The binder covers a surface of helices and an exposed strand edge on a sensor histidine kinase from Blautia, possibly a single domain of the protein. Nothing here comes from an assay: a model predicts every structure and every effect on binding.

Target sequence: VSVSIVCGSVLYFHLKEYNQQQLLLEEQNLRLRSLDNAKSTFLTTVAHEIKNPLSSISLHARDTSELLEEEPLDFSLMQENLRTIEQSVMRIDRIVLDLMDTVSIEQGRLALSLVPSDLSGLLHSVKKDYCSHASPKNNQLVLATQSGLPEISADPERLIQVVTNLISNAERHTQNGTITISLTGEPGWQTICVSDTGTGMSEEMRKNAL

Starting minibinder, 67 residues: MKEIKIEIYESRRVIVIKVQEGDDVYHYIFDIDGNLLGVLYEKAEDGPIEVTADLETNTVELRFRVN

The predicted pose of the binder on its target:
């Protein structure tokens, strides 16, 4: 038995295993760098978005302090400033809560809750929750779901959160209008669509309606 | 180790950052002011979820593959 042939075969097998391991490590390194870049970009964006409402709070608090030293006292303007401050605080609270949700997902990435989900039932529960509160901008929520759609693999708590937040986003940009949620099915796909009419009928839409 | 792909979609209502990490796909959905609206995760090479938005309408679409 040739010792050289046996040693060469053993060495060749180990080099092959080593190369496969190095390729896997390289892929993991690229994954970590891309995630780190995306996290850095996200955190920078969040920091800039927090600075804006903080600046608004500081400005309106200072303005109110100056108004308190003037005569006559303008209570209406001071009340408007306080409302602006309150809105800015609420925006910061939402940014912080959304950041904490993102961190929780990354830290517990293996704790995903993919289960068979009935999207129609999920959307009806979201509409029911929305309709239990008055719309401050006189908006209507319309739900149009196609019947007979199969369940899909999804995380229902995260979907409810996303759809609810999309509705709130649409509400912020819509007045005296309609926010529509639709669920449609195609071969191989189901689609949830969230749309809104915005601040009113466009000039084009008004023209066509005549 | 899996390839990492990042795609960004922007519309009149949202900014979507899709991060695909092998079979893991994360959709980070922001409003146009940069507030995080949510994160959707899926596990599939063909991705069972697509998030898109129509630049000409005020529409956001979430598309799910049927398994």
């Amino acid at each position: 038995v040739s010792v050289s042939i046996v040693c060469g075969s053993v060495l060749y097998f180990h080099l092959k295993e080593y190369n496969q391991q190095q390729l896997l490590l390289e892929e993991q390194n690229l994954r970590l760098r891309s995630l780190d870049n995306a996290k850095s970009t996200f955190l920078t964006t969040v920091a800039h978005e927090i600075k804006n409402p903080l600046s608004s709070i500081s400005l309106h608090a200072r303005d109110t302090s100056e108004l308190l030293e003037e005569e006559p006292l303008d209570f209406s303007l001071m009340q408007e400033n306080l409302r602006t401050i309150e809105q800015s605080v609420m925006r910061i609270d939402r940014i912080v809560l959304d950041l904490m949700d993102t961190v929780s997902i990354e830290q517990g990435r293996l704790a995903l809750s993919l289960v068979p989900s009935d999207l129609s039932g999920l959307l009806h529960s979201v509409k029911k929750d929305y309709c239990s509160h008055a719309s401050p901008k006189n908006n209507q929520l319309v739900l149009a779901t196609q019947s007979g759609l199969p369940e899909i693999s999804a995380d229902p708590e995260r979907l409810i959160q996303v759809v609810t937040n999309l509705i709130s986003n649409a509400e912020r940009h819509t007045q005296n209008g309609t926010i529509t949620i639709s669920l449609t099915g195609e071969p191989g796909w189901q689609t949830i669509c969230v749309s809104d009419t915005g601040t009113g009928m466009s000039e084009e839409m008004r023209k066509n309606a005549l | 180790m899996k390839e990492i792909k990042i795609e960004i979609y922007e519309s009149r209502r949202v900014i979507v950052i899709k991060v695909q990490e092998g079979d893991d796909v994360y959709h980070y959905i922001f409003d146009i002011d940069g507030n995080l609206l949510g994160v959707l995760y899926e596990k599939a090479e063909d991705g069972p979820i697509e998030v898109t938005a129509d630049l000409e309408t005020n529409t956001v679409e979430l598309r799910f593959r049927v398994n």

Binder residues 58 to 66 run alongside target residues G188 to D196, pairing backbone to backbone, while other binder strands and loops lie against the helices. Each round changes the current lead, which is initially this starting design.

Should the L37Y, V60A variant be considered a downgrade from the starting design? Yes, a large predicted downgrade. Originally, the binder's L37 rests against target N165 and N169, and its V60 against target L166. The variant has no reliable pose, so we cannot tell whether the bulkier tyrosine, the smaller alanine or both are responsible.

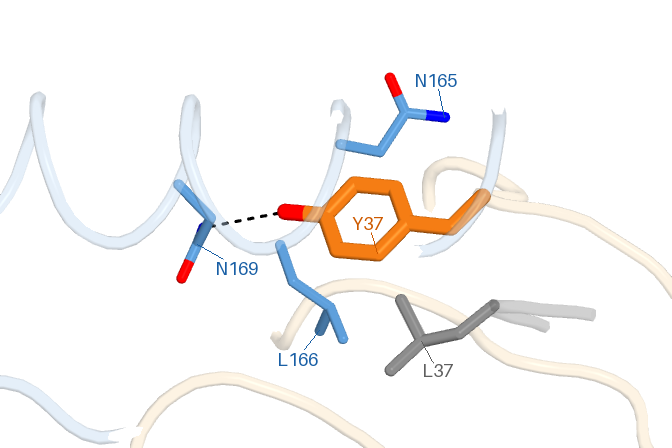
L37Y beside target N165, L166 and N169, with the old side chain gray, the new one orange and target residues blue. These views use one predicted model apiece and draw its polar contacts as dashes; the description keeps to bonds found in a majority of the models.

Do I6E, N35R and E61R impair binding? No, they are predicted to improve it. The binder's loop residue N35 only grazes the target, whereas the longer, positive arginine forms a salt bridge with target E49, despite the like charge of target R91 nearby. Binder E6 gains contact with target L35, and R61 keeps its predecessor's contacts with target T191 and C193. The salt bridge is a plausible contributor, but the pose also shifts. All three changes carry forward.

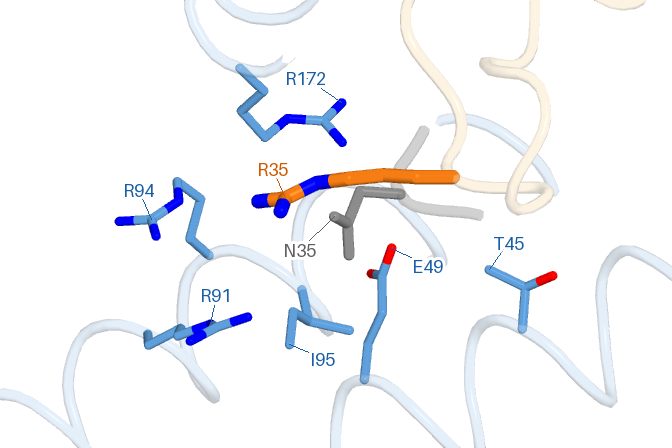
N35R among target T45, E49, R91, R94, I95 and R172.

Would swapping the current lead for the F30L, L62Q variant improve our hit? No, the model predicts a severe setback. Shrinking binder F30 gives up its contact with target F42. Binder Q62 keeps the backbone hydrogen bond to target I192, but puts a polar amide near a hydrophobic patch, where burial may be costly. Binder R13 and N58 also each lose a hydrogen bond to the target.

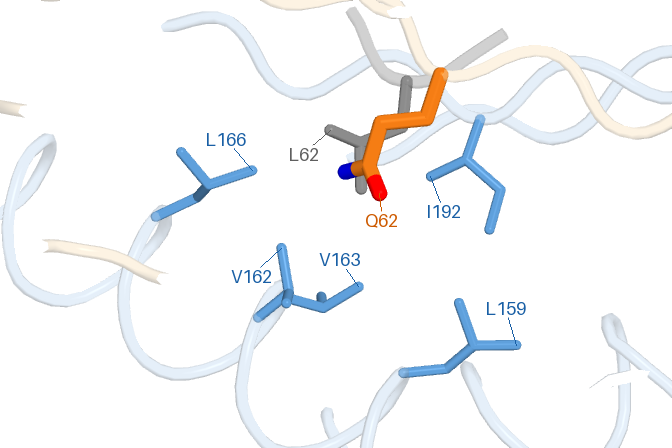
L62Q near target L159, V162, V163, L166 and I192.

Is the Y28H, V60A variant a step down from the current lead? Yes, it is predicted to be. Binder Y28 brushes target I105 and E106, histidine makes no lasting contact, and neighboring Y26 leaves target I105. Binder A60 still touches target L166 and pairs with V194, though with less hydrophobic surface to offer. Either change could account for the decline.

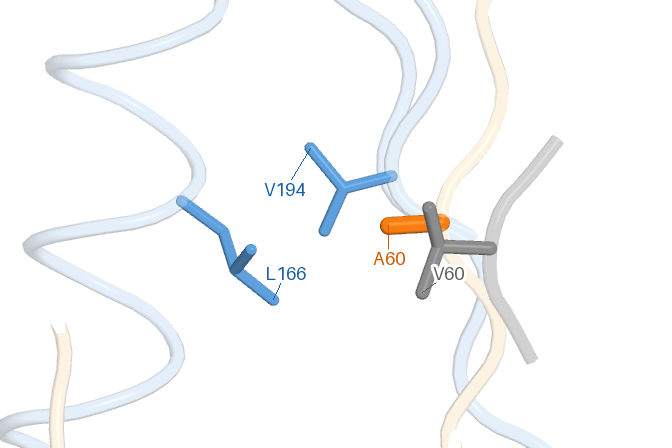
V60A beside target L166 and V194.

Do E3D and L40S weaken binding? Yes, predicted binding is badly impaired. Binder E3 sits in a loop without a stable target contact, while L40, on the fourth strand, nestles against target L159 and V162. The variant cannot be placed with confidence. Replacing that leucine with a small polar serine is the likelier cause.

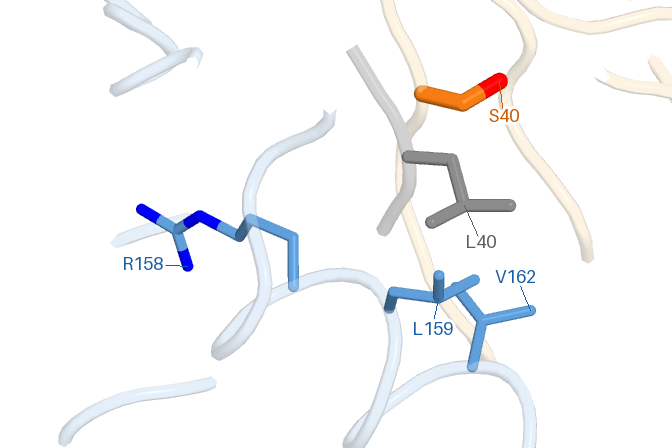
L40S near target R158, L159 and V162.

Would adopting D33S and V66N give us a better hit? No, it is a lateral move in the prediction, and the lead stays. Binder S33 loses the aspartate's hydrogen bond to target T45. Near the binder's end, N66 gives up contact with target I152 but hydrogen-bonds to Q190 and keeps the backbone pairing with G188. Gains and losses may roughly cancel.

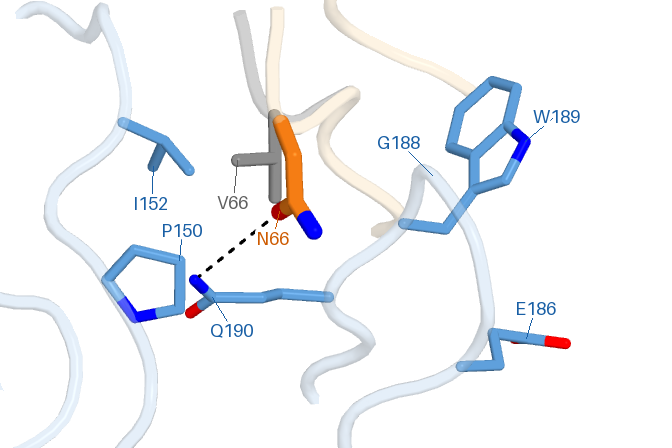
V66N beside target I152, G188, W189 and Q190.

Should we count the Y41F, R63W variant as a downgrade? No, it is predicted to be about level, and the lead stays. Binder F41 touches target L112 as the tyrosine does, so the hydroxyl seems dispensable. Binder W63 loses the salt bridge to target E186 but still lies against W189 and T191, suggesting that covering this surface can suffice without the charge.

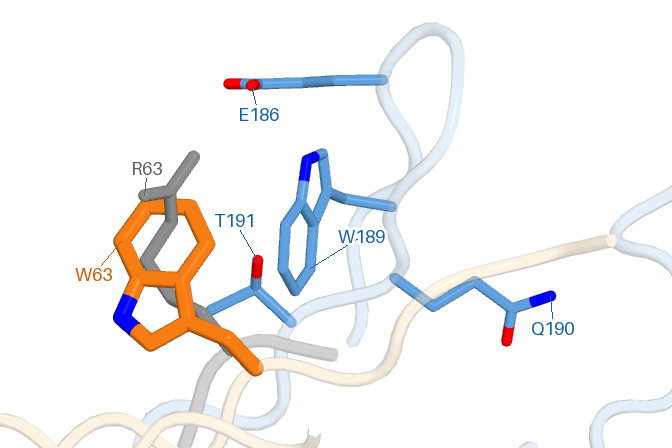
R63W beside target E186, W189, Q190 and T191.

Do R13Y, F64Y and R65H harm binding? No, predicted binding is left about intact, and the lead is kept. Binder Y13 loses the arginine's salt bridge to target D196 and its contact with H173. Binder Y64 trades target L119 and I192 for A154 while keeping I152 and L159, and H65 stays on target W189. The pose shifts, and new contacts from binder Y26 to target L112 and binder P48 to target W189 may compensate.

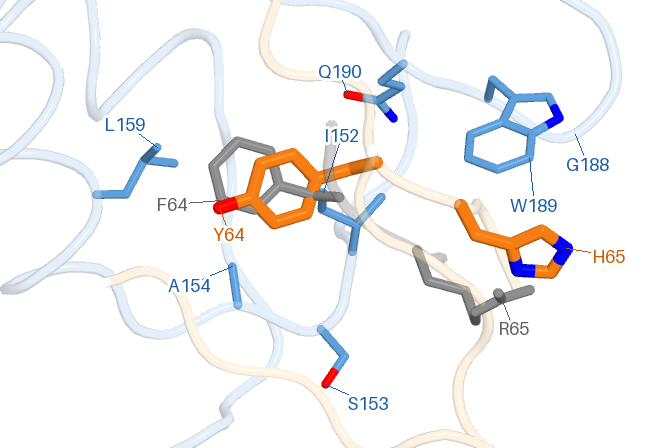
F64Y and R65H near target I152, A154, L159, W189 and Q190.

Would the D31M, P48M, L62E variant improve on the current lead? No, it is a major predicted setback, with no dependable pose. Methionine cannot make binder D31's salt bridge to target R172, while binder P48 has only a glancing contact with target W189 to lose. L62E brings a charge toward the hydrophobic patch around target I192. This echoes the round with L62Q, although neither substitution is tested alone.

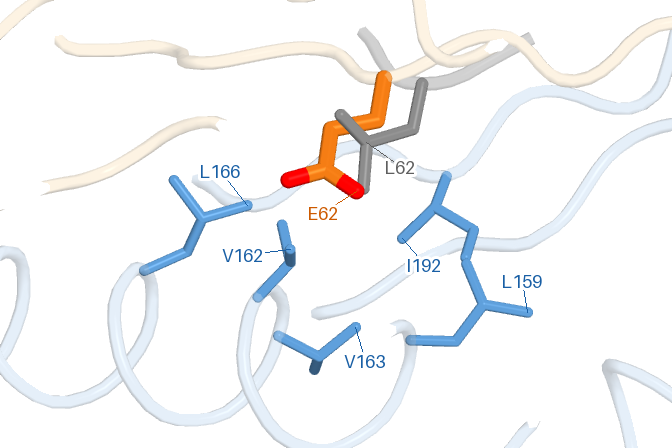
L62E near target L159, V162, V163, L166 and I192.

Does the R13K, L37Y variant rank as a downgrade? Yes, the model places it below the lead. Binder K13 keeps the positive charge but none of the arginine's contacts with target N169, H173 and D196, and binder R35 loses its salt bridge to target E49. Binder Y37 finds room this time, adding contact with target L166 and a hydrogen bond to N169. Extra contacts at one position do not guarantee a better design.

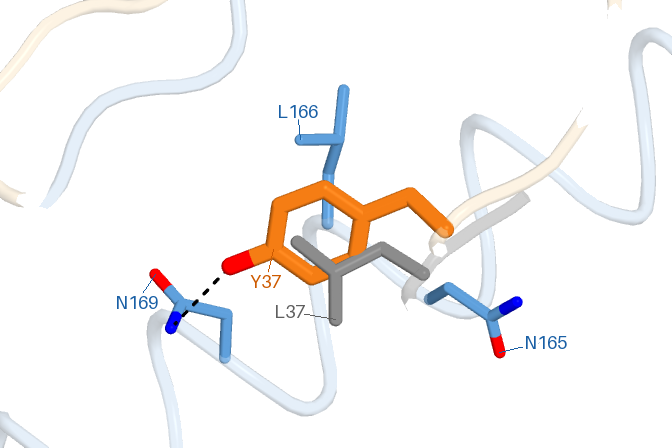
L37Y beside target N165, L166 and N169.

Do I29V and R35G impair binding? Yes, by prediction they do. Binder V29 withdraws from a faint contact with target V162 and L166. Glycine at binder position 35 removes the salt bridge to target E49 and may loosen the loop. The pose shifts, and although binder D31 gains a hydrogen bond to target N169, R13 and L37 lose contacts with it.

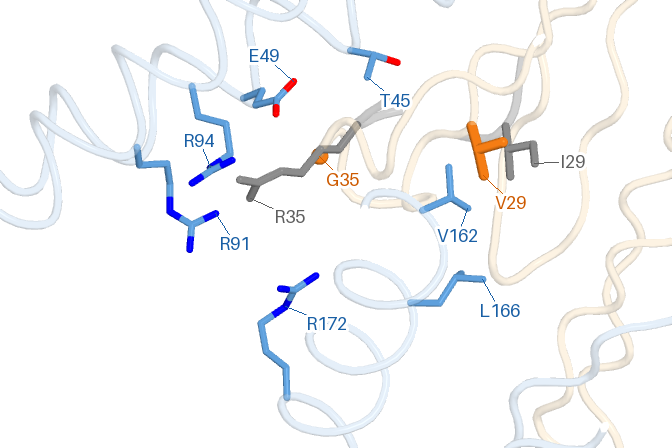
R35G and I29V with target T45, E49, R91, V162 and L166.

Would switching to the E3D, F30Y variant improve our hit? Yes, an improvement is predicted, and both changes carry forward. The binder's ring at position 30 moves from target F42 to target L35, and binder R35 no longer sits close to the positive target R91, which may ease repulsion. Binder D3 has no stable target contact. Its presence in an improved design strengthens the suspicion that L40S caused the earlier decline.

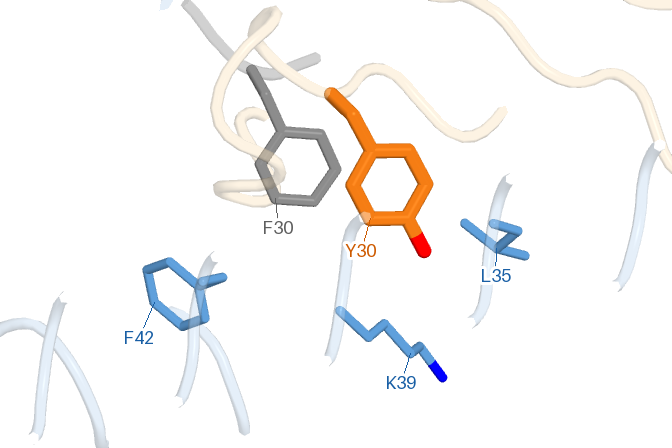
F30Y near target L35, K39 and F42.

Should the E6I, L55I variant be considered a step down? Yes, it is a predicted downgrade. Binder E6 lies against target R31, whereas isoleucine makes a backbone hydrogen bond there and offers no complementary charge. Binder position 55 stays clear of the target in both designs. Binder R13 also loses some of its hold on target H173 and D196, but the contacts give no single clear cause.

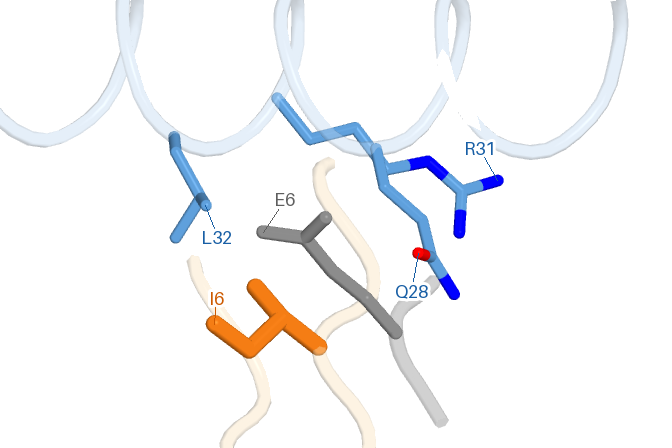
E6I near target Q28, R31 and L32.

Do D33Y, R35L and V60Q hurt binding? Yes, severely, according to the model. Binder D33 has only light contacts in this lead, and tyrosine reaches target M201 and M205. Binder L35 keeps the arginine's current contact with target F42. Binder Q60 still pairs with target V194 but loses L166, so a polar side chain displacing a hydrophobic contact may outweigh the gains.

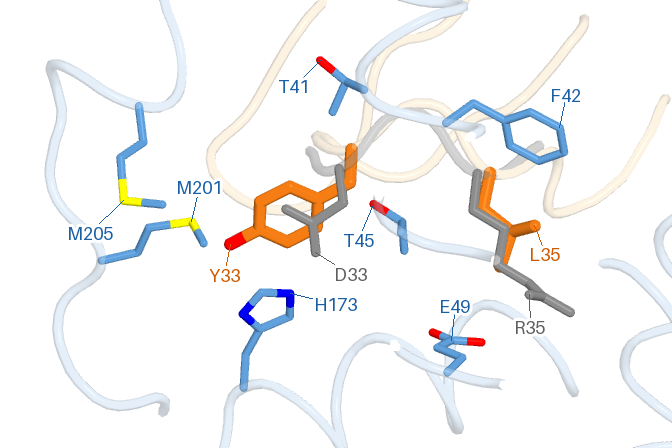
D33Y and R35L with target T41, F42, E49, M201 and M205.

Would trading the current lead for the R13S, Y30M, V60G variant help? No, it is a large predicted setback. Binder S13 replaces the salt bridge to target D196 with a hydrogen bond, and M30 loses the ring's contact with target L35. Binder G60 keeps the backbone pairing but has no side chain for target L166, and glycine tends to destabilize strands. All three could contribute.

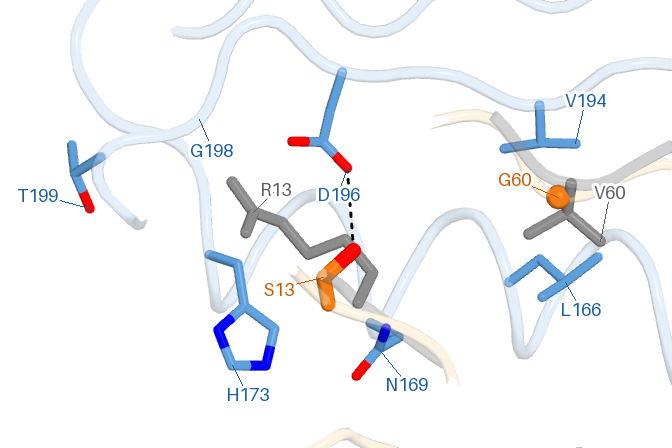
R13S and V60G with target L166, N169, H173, V194 and D196.

Is the R13M, Y30D, R35A variant a downgrade from the current lead? Yes, a steep one in the prediction, and no trustworthy pose emerges. It removes the binder's positive partner for target D196, puts an acid where a ring meets target L35, and truncates the side chain touching target F42. Their separate costs cannot be resolved.

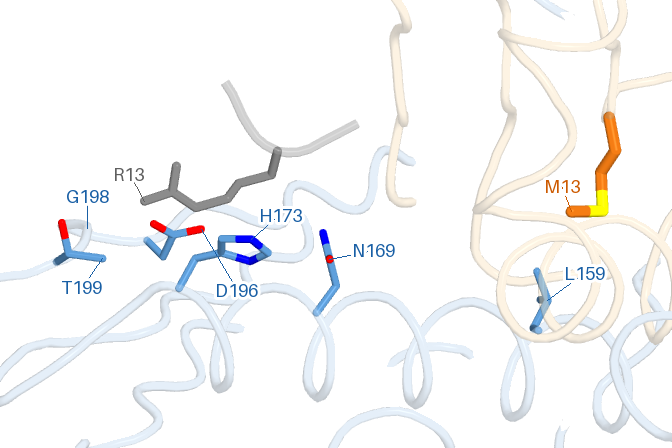
R13M, laid onto the lead's pose, near target N169, H173 and D196.

Do H27Y and E42Q impair binding? No, they improve predicted binding, and both are kept. These binder strand positions have no lasting target contact before or after. Elsewhere, binder Y41 gains target A111 and binder P48 gains target L114, while binder V66 loses contact with target Q190. The benefit may be indirect, but the contacts do not establish why.

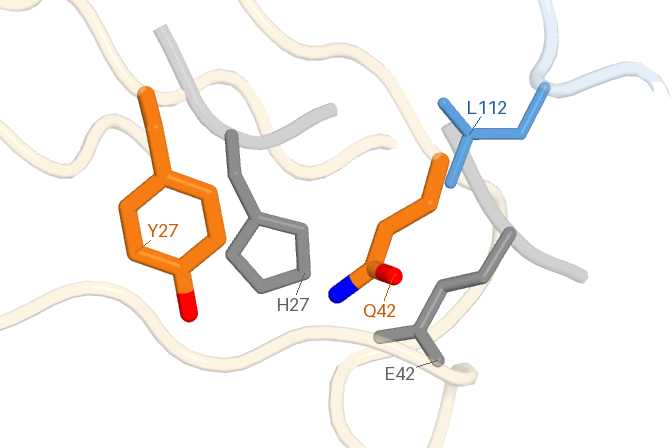
E42Q and H27Y, shown with target L112.

This variant is the best overall. It carries E3D, I6E, H27Y, F30Y, N35R, E42Q and E61R, and is predicted to be far better than the start, with a confidently modelled interface.

Final sequence: MKDIKEEIYESRRVIVIKVQEGDDVYYYIYDIDGRLLGVLYQKAEDGPIEVTADLETNTVRLRFRVN

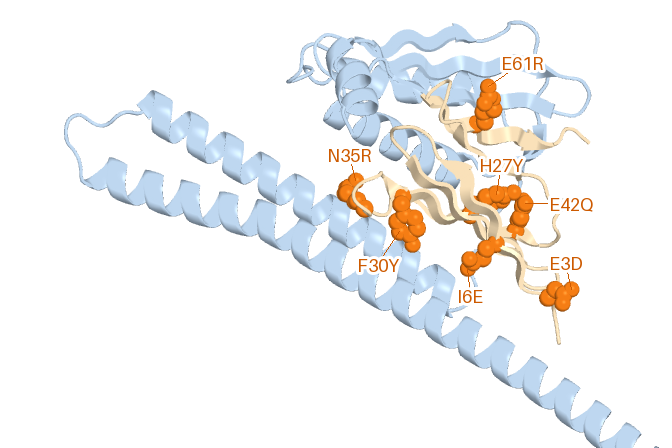
The final complex, with the target pale blue, the binder pale orange and side chains that differ from the start as orange spheres.

The predictions favor a binder that pairs with the target's exposed strand through positions 60, 62, 64 and 66 and covers the neighboring hydrophobic surface. That suggests valine at 60 against target L166, leucine at 62, and an aromatic ring at 64 against target I152 and L159. Every variant with a smaller or polar residue at binder position 40, 60 or 62 fares worse, so these are best avoided, though each comes with other changes.

Against the helices, the predictions favor leucine at binder position 37 and an aromatic at 30, although that ring has no steady target contact in the final model. They also favor charged partners: binder R13 for target D196, binder D31 for target R172, and binder R35, which ends up touching target E49 and forming a salt bridge with D98. R13 appears useful but replaceable, since a variant with tyrosine there holds level. Binder positions 41, 63, 65 and 66 seem more forgiving, accepting the substitutions tried while staying in contact with the target.